Antibody Fv variants against a YCII-related domain-containing protein

The starting design is an antibody Fv that rests both variable domains against a YCII-related domain-containing protein from Bacteroidota. All structures and binding outcomes here are computed predictions, not measurements.

Target: MKRLKLIWDFHGPDAQKTAEHHEIHLKQFIEREKLPLNVTGAEQISDVHSTAFLVVYEDGMIAVRDALKPHRGEWYEG

Starting design: VH: EVQLVESGGGLVQPGGSLRLSCAASGYTFSYYAMNWVRQAPGKGLEWMGWIQAKPPRSIYADSVKGRFTFSLDTSKSTAYLQMNSLRAEDTAVYYCARLDYKERTFYWGQGTLVTVSS VL: DIQMTQSPSSLSASVGDRVTITCKASQNIIFNLAWYQQKPGKAPKALIYSADYLQSGVPYRFSGSGSGTDFTLTISSLQPEDFATYYCQQSGSELWTFGQGTKVEIK

Predicted complex (target, then binder):
């Protein structure tokens, strides 16, 4: 089953802190909805750009996307 | 409020060069990539690529790679498009554009026309 | 490069009609698709992000759907101000591409 990284982009001087707070919400969502994968992260791209992400199986992607409204998706190979 | 103003368009001979400017205001210029998009008369939109300051990076569409160069002057909040070896098929309105993910809004300039003709 | 093919290339419809425009990607782009409206002599205006997220200020009669390779823009009840050309745009790779456009004419 292919896996997808659902991604939120944050910009500005507080981007990393915002991404870290968002990841906490993603972990809470996984636990509450009992999702099959528990893979999240907050990643600093630059001093003014960070991302938060949640990994899903492809067949569960639409339901999670509709609930959480990520900005974009990427294939996950991790 | 975000504003993007293109300038530098005009008539140029095939094989010539031209530099376009995109003056930005109303936001922190270095936080966001600047996109370039062109539209030939009566034709659709063609994405040309983008440039960002942090980290420094550019991506070019194949149609313009090698002939066109993006650059930034962050002290002037201005993006530049250097066009070399111009061809008739480069005739188009050229737009700069920026996506703001926080507001979920694309901000476009008004466009500047480049005509490449003998 | 990922090619985006819109259908139809043009259409005519009456005020009040339901209008559907499709966009097909040559590769799976997940949901990385936007829709734009462009009126003559003006810059494009964003309508839809991420396949189905309505841009703030865009009327609710506009909606998007789809994922993978097949995407749809729907106007539920066409209004006179919706006369325009519509473009899809993929961001599933680093090299973004637009569809060729669909011109909507009001009959």
């Amino acid at each position: 089953m292919k896996r997808l990284k659902l991604i939120w982009d944050f910009h500005g001087p507080d981007a990393q802190k915002t991404a870290e707070h968002h990841e906490i919400h993603l972990k809470q969502f996984i636990e509450r909805e009992k999702l099959p994968l528990n893979v999240t992260g907050a990643e600093q791209i630059s001093d003014v750009h960070s991302t938060a992400f949640l990994v899903v199986y492809e067949d569960g992607m639409i339901a999670v996307r509709d609930a959480l409204k990520p900005h974009r998706g990427e294939w996950y190979e991790g | 409020e975000v504003q993007l103003v293109e300038s530098g368009g005009g008539l140029v001979q095939p094989g010539g060069s031209l530099r376009l400017s995109c003056a930005a205001s109303g936001y922190t210029f270095s936080y966001y990539a600047m996109n370039w998009v062109r539209q030939a008369p009566g034709k659709g939109l063609e994405w040309m690529g983008w440039i960002q300051a942090k980290p420094p990076r550019s991506i070019y569409a194949d149609s313009v790679k090698g002939r066109f160069t993006f650059s930034l002057d962050t002290s002037k909040s201005t993006a530049y498009l250097q066009m070399n070896s111009l061809r008739a098929e480069d005739t188009a309105v050229y737009y700069c554009a920026r996506l703001d993910y926080k507001e979920r809004t694309f901000y476009w300039g008004q466009g500047t026309l480049v005509t490449v003709s003998s | 490069d990922i090619q985006m093919t819109q259908s139809p290339s043009s259409l005519s419809a009456s005020v009040g009609d339901r209008v559907t425009i499709t966009c097909k990607a040559s590769q799976n782009i997940i949901f990385n698709l936007a829709w734009y409206q462009q009126k003559p002599g003006k810059a494009p205006k964003a309508l839809i992000y991420s396949a189905d997220y309505l841009q703030s200020g865009v009327p609710y009669r506009f909606s998007g759907s789809g994922s993978g390779t097949d995407f749809t823009l729907t106007i539920s009840s066409l209004q006179p101000e919706d006369f325009a050309t519509y473009y899809c745009q993929q961001s599933g790779s680093e090299l973004w591409t637009f569809g060729q456009g669909t011109k909507v004419e009001i009959k």

The prefixes H: and L: mark the binder's heavy and light chains, and target residues have no prefix. Numbering is sequential along each chain.

In CDR-L1, L:Ile30 and L:Phe31 lie across a patch of strand and helix that includes Leu4, Leu6, Met61 and Gly73. CDR-L2 sits beside them, with L:Asp52 forming a salt bridge to helical Arg65. The heavy chain covers Asp9, His11 and the loop residues Gly12, Pro13 and Val48. Each variant is made from, and compared with, the best design so far, called the parent.

1. There is reason to expect that arginine in place of L:Asn28 makes binding stronger. This CDR-L1 position still lies against Trp75, and the longer, positive side chain adds a salt bridge to helical Glu58, a likely source of the gain. Elsewhere, L:Tyr53 gains a hydrogen bond to Asp66, and L:Asp52 no longer sits near that like charge. The variant becomes the parent.

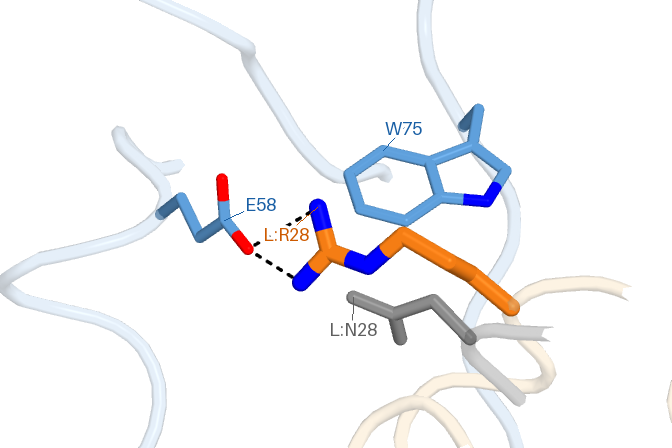
Arginine (orange) in place of L:Asn28 (gray), with the target's Glu58 and Trp75 (blue). These views use one predicted model apiece and draw its polar contacts as dashes; some don't hold up in repeat predictions, and the text doesn't count them.

2. With arginine in place of H:Lys54 and alanine in place of L:Gly92, the predicted interaction is strengthened. The CDR-H2 arginine keeps lysine's contact with Val48 and adds a salt bridge to Asp47. Neither residue at L:92 steadily touches the target, so the bridge is a plausible cause, though the mutations are not tested separately. Both are carried forward.

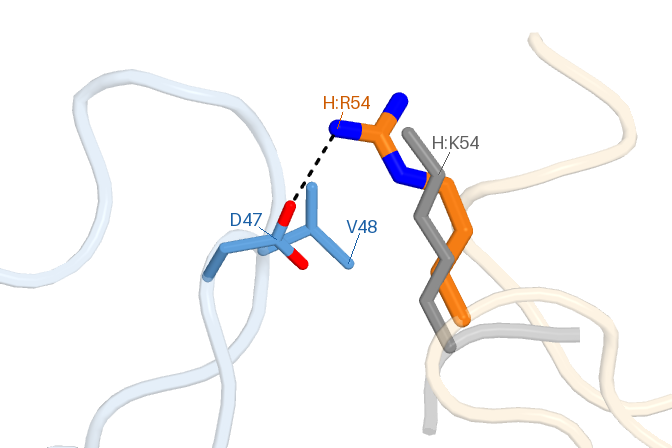
Arginine in place of H:Lys54, with target Asp47 and Val48.

3. Put proline in place of H:Arg54 and asparagine in place of L:Arg28, and the Fv ends up a weaker predicted binder. The salt bridges to Asp47 and Glu58 both disappear, and proline only grazes Ser46 and Val48. New packing of H:Pro55 against Ser46 apparently cannot compensate. The parent stays.

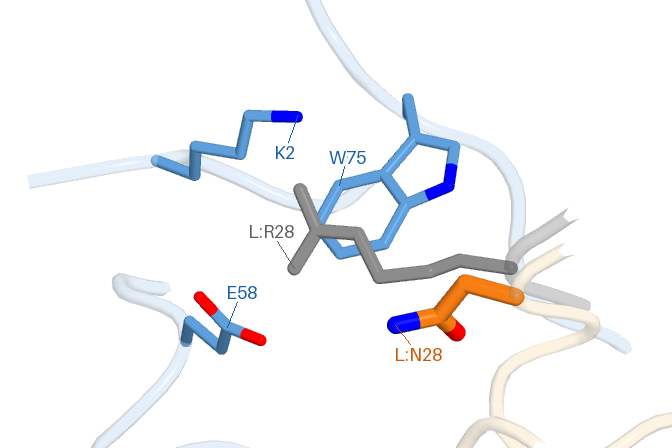
Asparagine in place of L:Arg28, with target Lys2, Glu58 and Trp75.

4. For threonine in place of H:Tyr32 and serine in place of H:Arg104, the computed verdict is strongly detrimental. Threonine still meets His11. In CDR-H3, arginine lies against Arg72 despite their like charges, whereas serine only brushes His71. Lost packing may contribute, but CDR-L2 hydrogen bonds also rearrange. Neither mutation is kept.

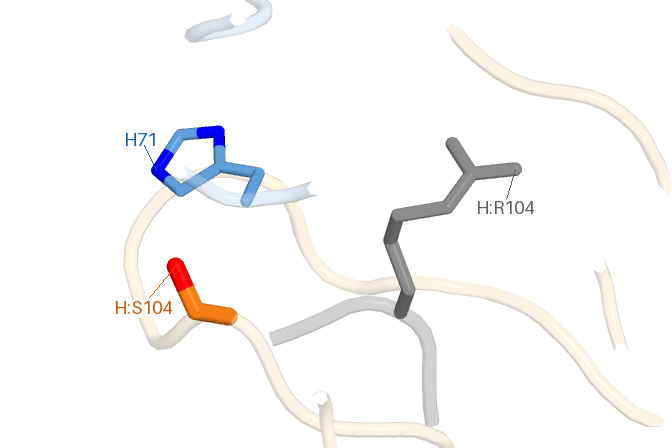
Serine in place of H:Arg104 near target His71, with the parent laid onto the new pose.

5. Isoleucine in place of H:Tyr31, together with glycine in place of L:Ser50, can be expected to weaken binding. The CDR-H1 isoleucine keeps Val48 but trades Gly12 and Pro13 for His11, while glycine loses a backbone hydrogen bond with Arg65. A flat ring may cover the Gly12–Pro13 loop better than a branched chain. The parent stands.

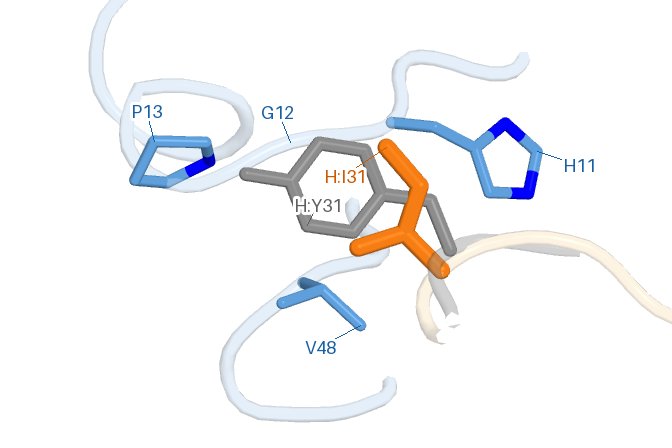
Isoleucine in place of H:Tyr31, with target His11, Gly12, Pro13 and Val48.

6. With tyrosine in place of both H:Lys102 and L:Asn32, the predicted interaction is greatly weakened. In the parent, the lysine rests on His71 and the asparagine hydrogen-bonds to the Gly73 backbone. The rings may be too bulky, but the variant cannot be placed reliably on the target, so contacts cannot settle the cause. It is dropped.

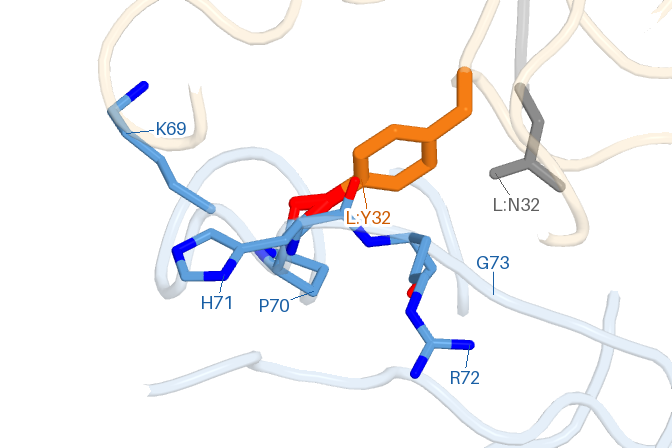
Tyrosine in place of L:Asn32, with target residues Lys69 through Gly73.

7. Put threonine in place of L:Ile30 and lysine in place of L:Tyr53, and modelled binding ends up weaker. Threonine keeps isoleucine's neighbours and adds a hydrogen bond to the Gly73 backbone. Lysine pairs with Asp66, but gives up tyrosine's packing against Arg65 and Lys69 and brings positive charge near Arg65, possibly outweighing the new bonds. The parent stays.

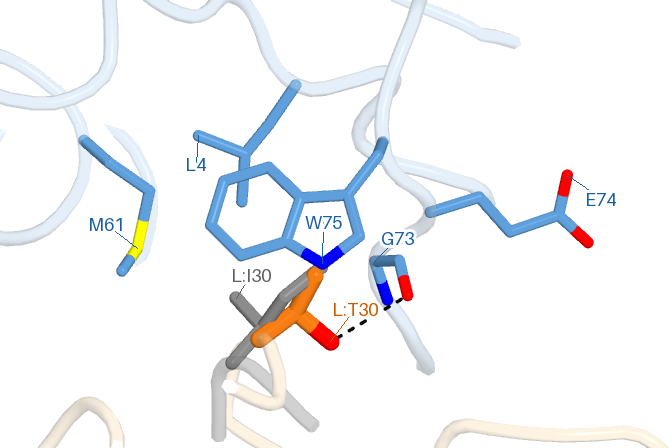
Threonine in place of L:Ile30, with target Leu4, Gly73 and Trp75.

8. For leucine in place of H:Tyr31 and aspartate in place of H:Pro55, the predicted verdict is strongly detrimental. Aspartate makes fuller contact with Ser46, but leucine, like isoleucine, misses Pro13. H:Tyr32 also leaves His11 and H:Tyr101 leaves Asp9, suggesting a wider loosening of the heavy chain's hold. Both mutations are dropped.

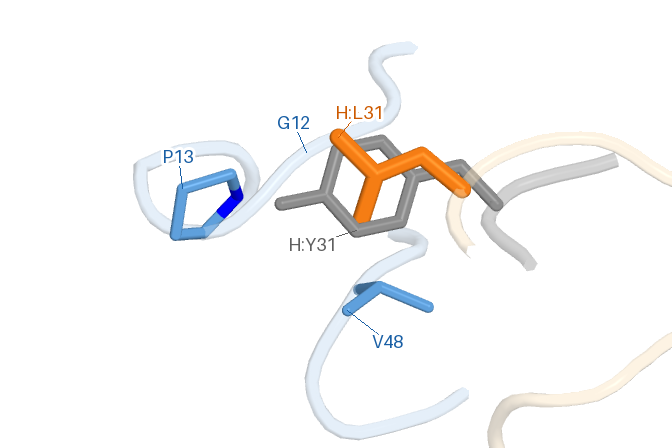
Leucine in place of H:Tyr31, with target Gly12, Pro13 and Val48.

9. There is reason to expect that glutamine in place of both H:Arg104 and L:Phe31 makes binding weaker. H:Gln104 still meets Arg72. Phenylalanine spans Leu6, Met61, Arg65, Arg72 and Gly73, whereas L:Gln31 reaches only Met61 and Ile62, so a polar amide probably fills this partly hydrophobic site poorly. The parent stands.

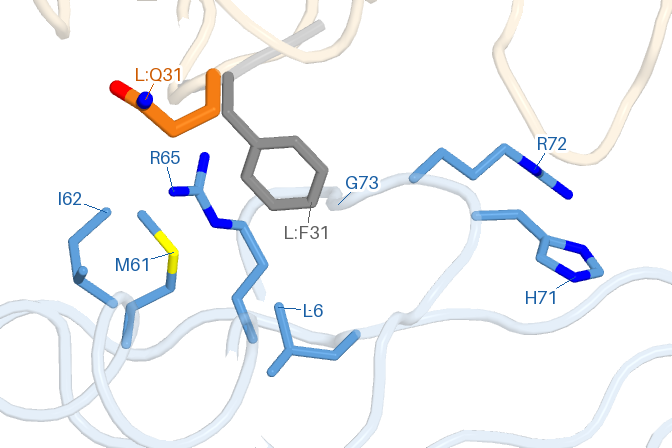
Glutamine in place of L:Phe31, with target Leu6, Met61, Ile62 and Arg65.

10. With asparagine in place of H:Asp100 and tyrosine in place of L:Trp96, the modelled interaction is strengthened. These CDR-H3 and CDR-L3 positions have no consistent contact with the target before or after, so their contacts do not explain the gain. An indirect effect on loop shape or charge is possible. The pair enters the new parent.

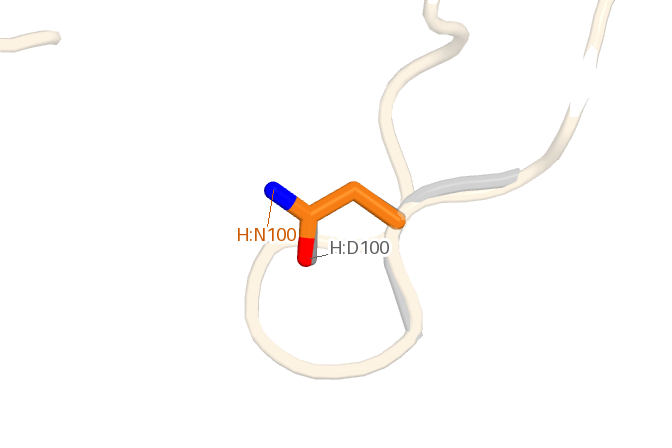
Asparagine in place of H:Asp100, with no target residue close enough to draw.

11. Put tyrosine in place of both L:Arg28 and L:Asp52, and the Fv ends up a weaker predicted binder. L:Tyr28 keeps Trp75 but exchanges the Glu58 salt bridge for a hydrogen bond. L:Tyr52 hardly reaches Arg65, the aspartate's former partner. Losing both charge pairs with the helix is a likely cost. Neither mutation is kept.

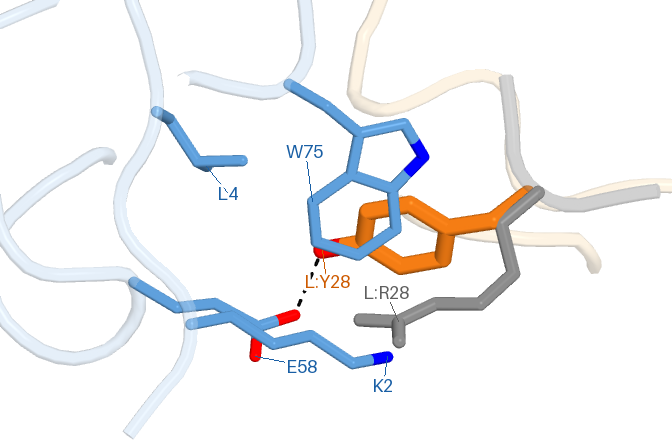
Tyrosine in place of L:Arg28, with target Lys2, Leu4, Glu58 and Trp75.

12. For asparagine in place of H:Tyr101, the computed effect is about neutral. The smaller CDR-H3 side chain keeps contact with Asp9 and loses His11, which suggests that the ring's contact with His11 adds little. The parent keeps its tyrosine.

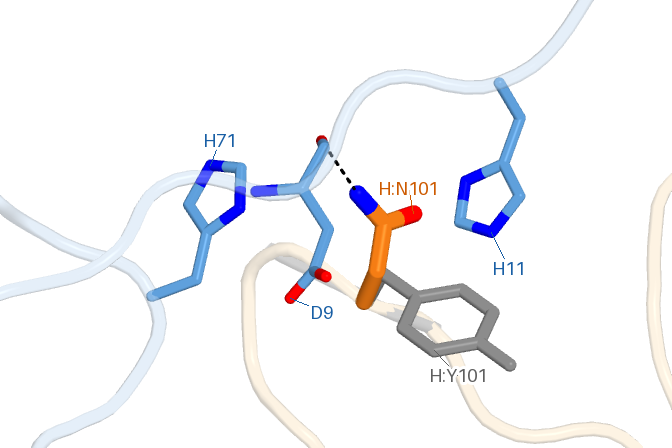
Asparagine in place of H:Tyr101, with target Asp9, His11 and His71.

13. Tyrosine in place of H:Arg104, together with lysine in place of L:Phe31, can be expected to make binding much weaker. In this parent H:Arg104 forms a salt bridge to Asp9, which tyrosine replaces with hydrogen bonds and packing. Lysine loses the ring's contacts with Leu6 and Met61 and sets a probably repulsive charge beside Arg65. The variant is dropped.

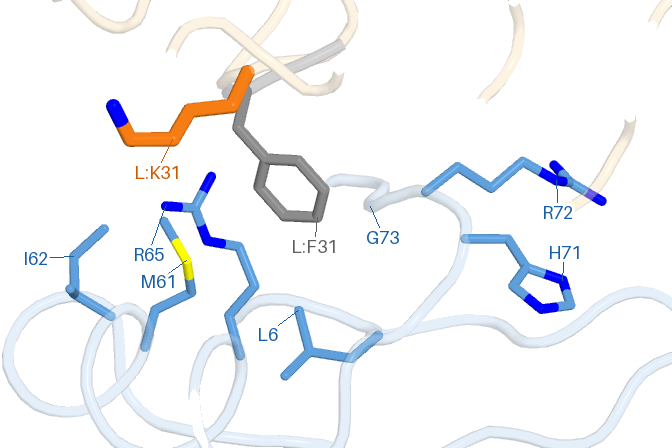
Lysine in place of L:Phe31, with target Leu6, Met61, Ile62 and Arg65.

14. With tryptophan in place of L:Phe31 and glutamate in place of L:Tyr53, the predicted interaction is greatly weakened. Tryptophan keeps phenylalanine's partners and adds Pro70. Glutamate only skims Lys69, losing tyrosine's hydrogen bonds to Arg65 and Asp66, and L:Ser50 loses its bond with Arg65. The CDR-L2 losses may be responsible, though tryptophan's bulk cannot be excluded. The parent stays.

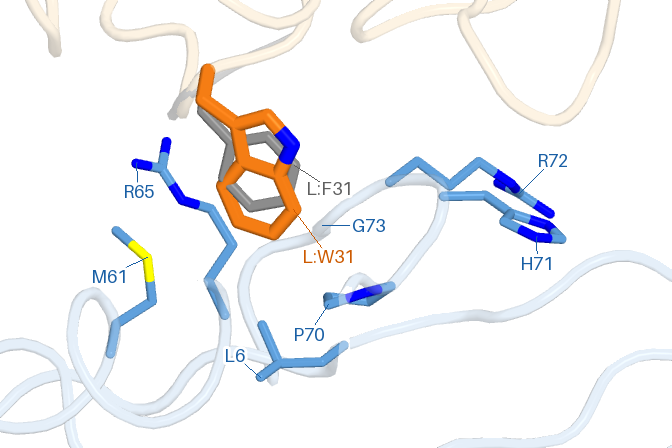
Tryptophan in place of L:Phe31, with target Leu6, Met61, Arg65 and Pro70.

15. Put asparagine in place of L:Arg28 and threonine in place of L:Ile30, and modelled binding ends up weaker. Asparagine hydrogen-bonds to Trp75 but lacks the Glu58 salt bridge, while threonine loses Glu74 and offers Leu4 less nonpolar surface. Either change could matter, and neither is kept.

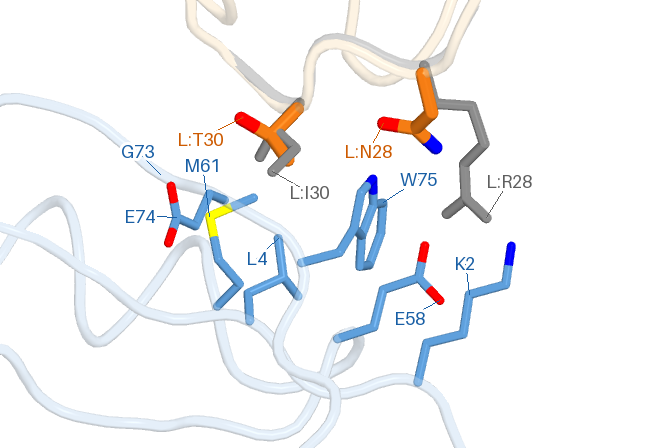
Threonine in place of L:Ile30 and asparagine in place of L:Arg28, with target Leu4, Glu58, Glu74 and Trp75.

16. For tryptophan in place of H:Arg54 and leucine in place of H:Arg104, the predicted verdict is strongly detrimental. Tryptophan merely brushes Ser46, Asp47 and Val48, and leucine retains only Arg72. Neither hydrophobic side chain can replace the salt bridges to Asp47 and Asp9, which plausibly explains the drop. The parent stands.

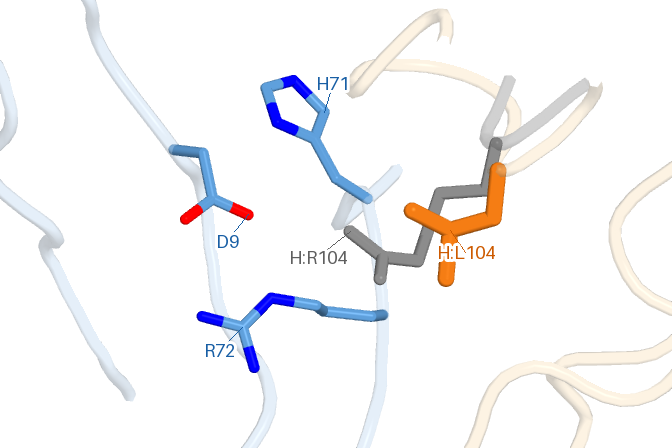
Leucine in place of H:Arg104, with target Asp9, His71 and Arg72.

17. There is reason to expect that aspartate in place of H:Tyr32, with histidine in place of H:Arg54, makes binding weaker. Aspartate loses His11, while histidine forgoes the Asp47 salt bridge and scarcely meets Val48. Both may be too short for their former partners. The variant is dropped.

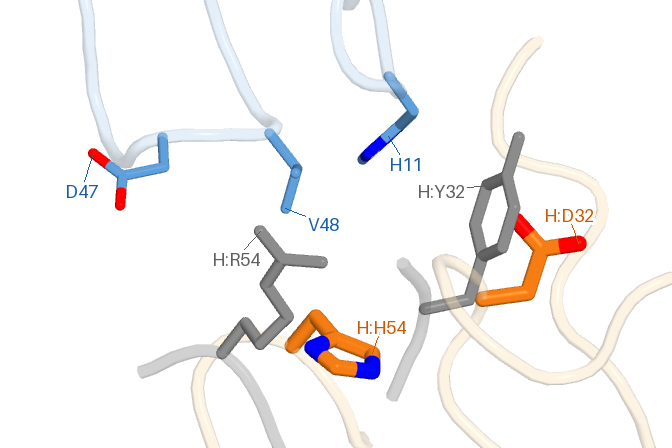
Histidine in place of H:Arg54 and aspartate in place of H:Tyr32, with target His11, Asp47 and Val48.

18. With asparagine in place of both H:Arg104 and L:Arg28, the predicted interaction is roughly preserved. The salt bridges to Asp9 and Glu58 go, but so do the like-charge encounters with Arg72 and Lys2, and H:Asn104 gains a hydrogen bond to the His71 backbone. These effects may cancel. The parent stays.

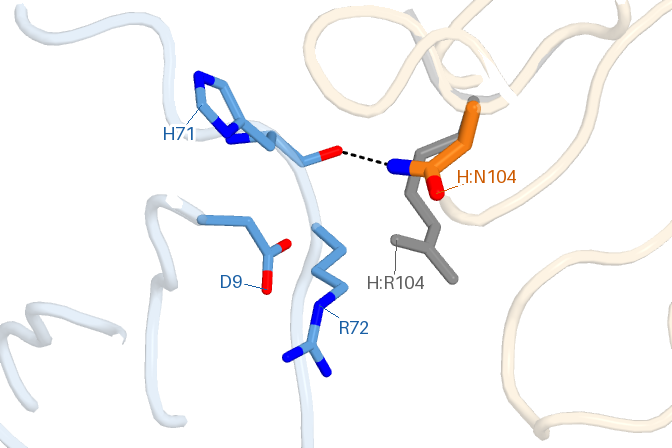
Asparagine in place of H:Arg104, with target Asp9, His71 and Arg72.

The best design overall is variant 10, which carries H:Arg54, H:Asn100, L:Arg28, L:Ala92 and L:Tyr96. It is predicted to bind far better than the starting design, and its interface is modelled with confidence.

Final design: VH: EVQLVESGGGLVQPGGSLRLSCAASGYTFSYYAMNWVRQAPGKGLEWMGWIQARPPRSIYADSVKGRFTFSLDTSKSTAYLQMNSLRAEDTAVYYCARLNYKERTFYWGQGTLVTVSS VL: DIQMTQSPSSLSASVGDRVTITCKASQRIIFNLAWYQQKPGKAPKALIYSADYLQSGVPYRFSGSGSGTDFTLTISSLQPEDFATYYCQQSASELYTFGQGTKVEIK

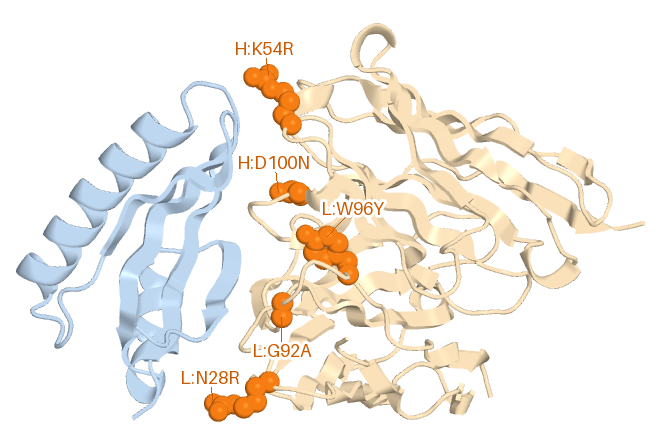
The final complex, with the target pale blue, the binder pale orange and side chains that differ from the start as orange spheres.

Against this target, the predictions favor nonpolar packing flanked by charge pairs. L:Ile30 and L:Phe31 cover the patch around Leu4, Leu6 and Met61, while the small, polar L:Asn32 bonds to the Gly73 backbone. L:Ser50, L:Asp52 and L:Tyr53 hold Arg65, and the ring of H:Tyr31 covers Gly12 and Pro13. Arginine is favored at L:28, facing Glu58, and at H:54, facing Asp47. Of these preferences, only the one at L:28 is isolated by a single mutation.

The predictions leave some freedom in CDR-H3. H:101 tolerates asparagine, and H:104 suits arginine or possibly an asparagine that bonds to the backbone. They also favor H:Asn100 with L:Tyr96, although neither steadily touches the target. They disfavor variants with polar side chains at L:30 or L:31, a charge at L:53, aliphatic replacements for H:Tyr31, tyrosines at both H:102 and L:32, or an H:54 residue that gives up Asp47.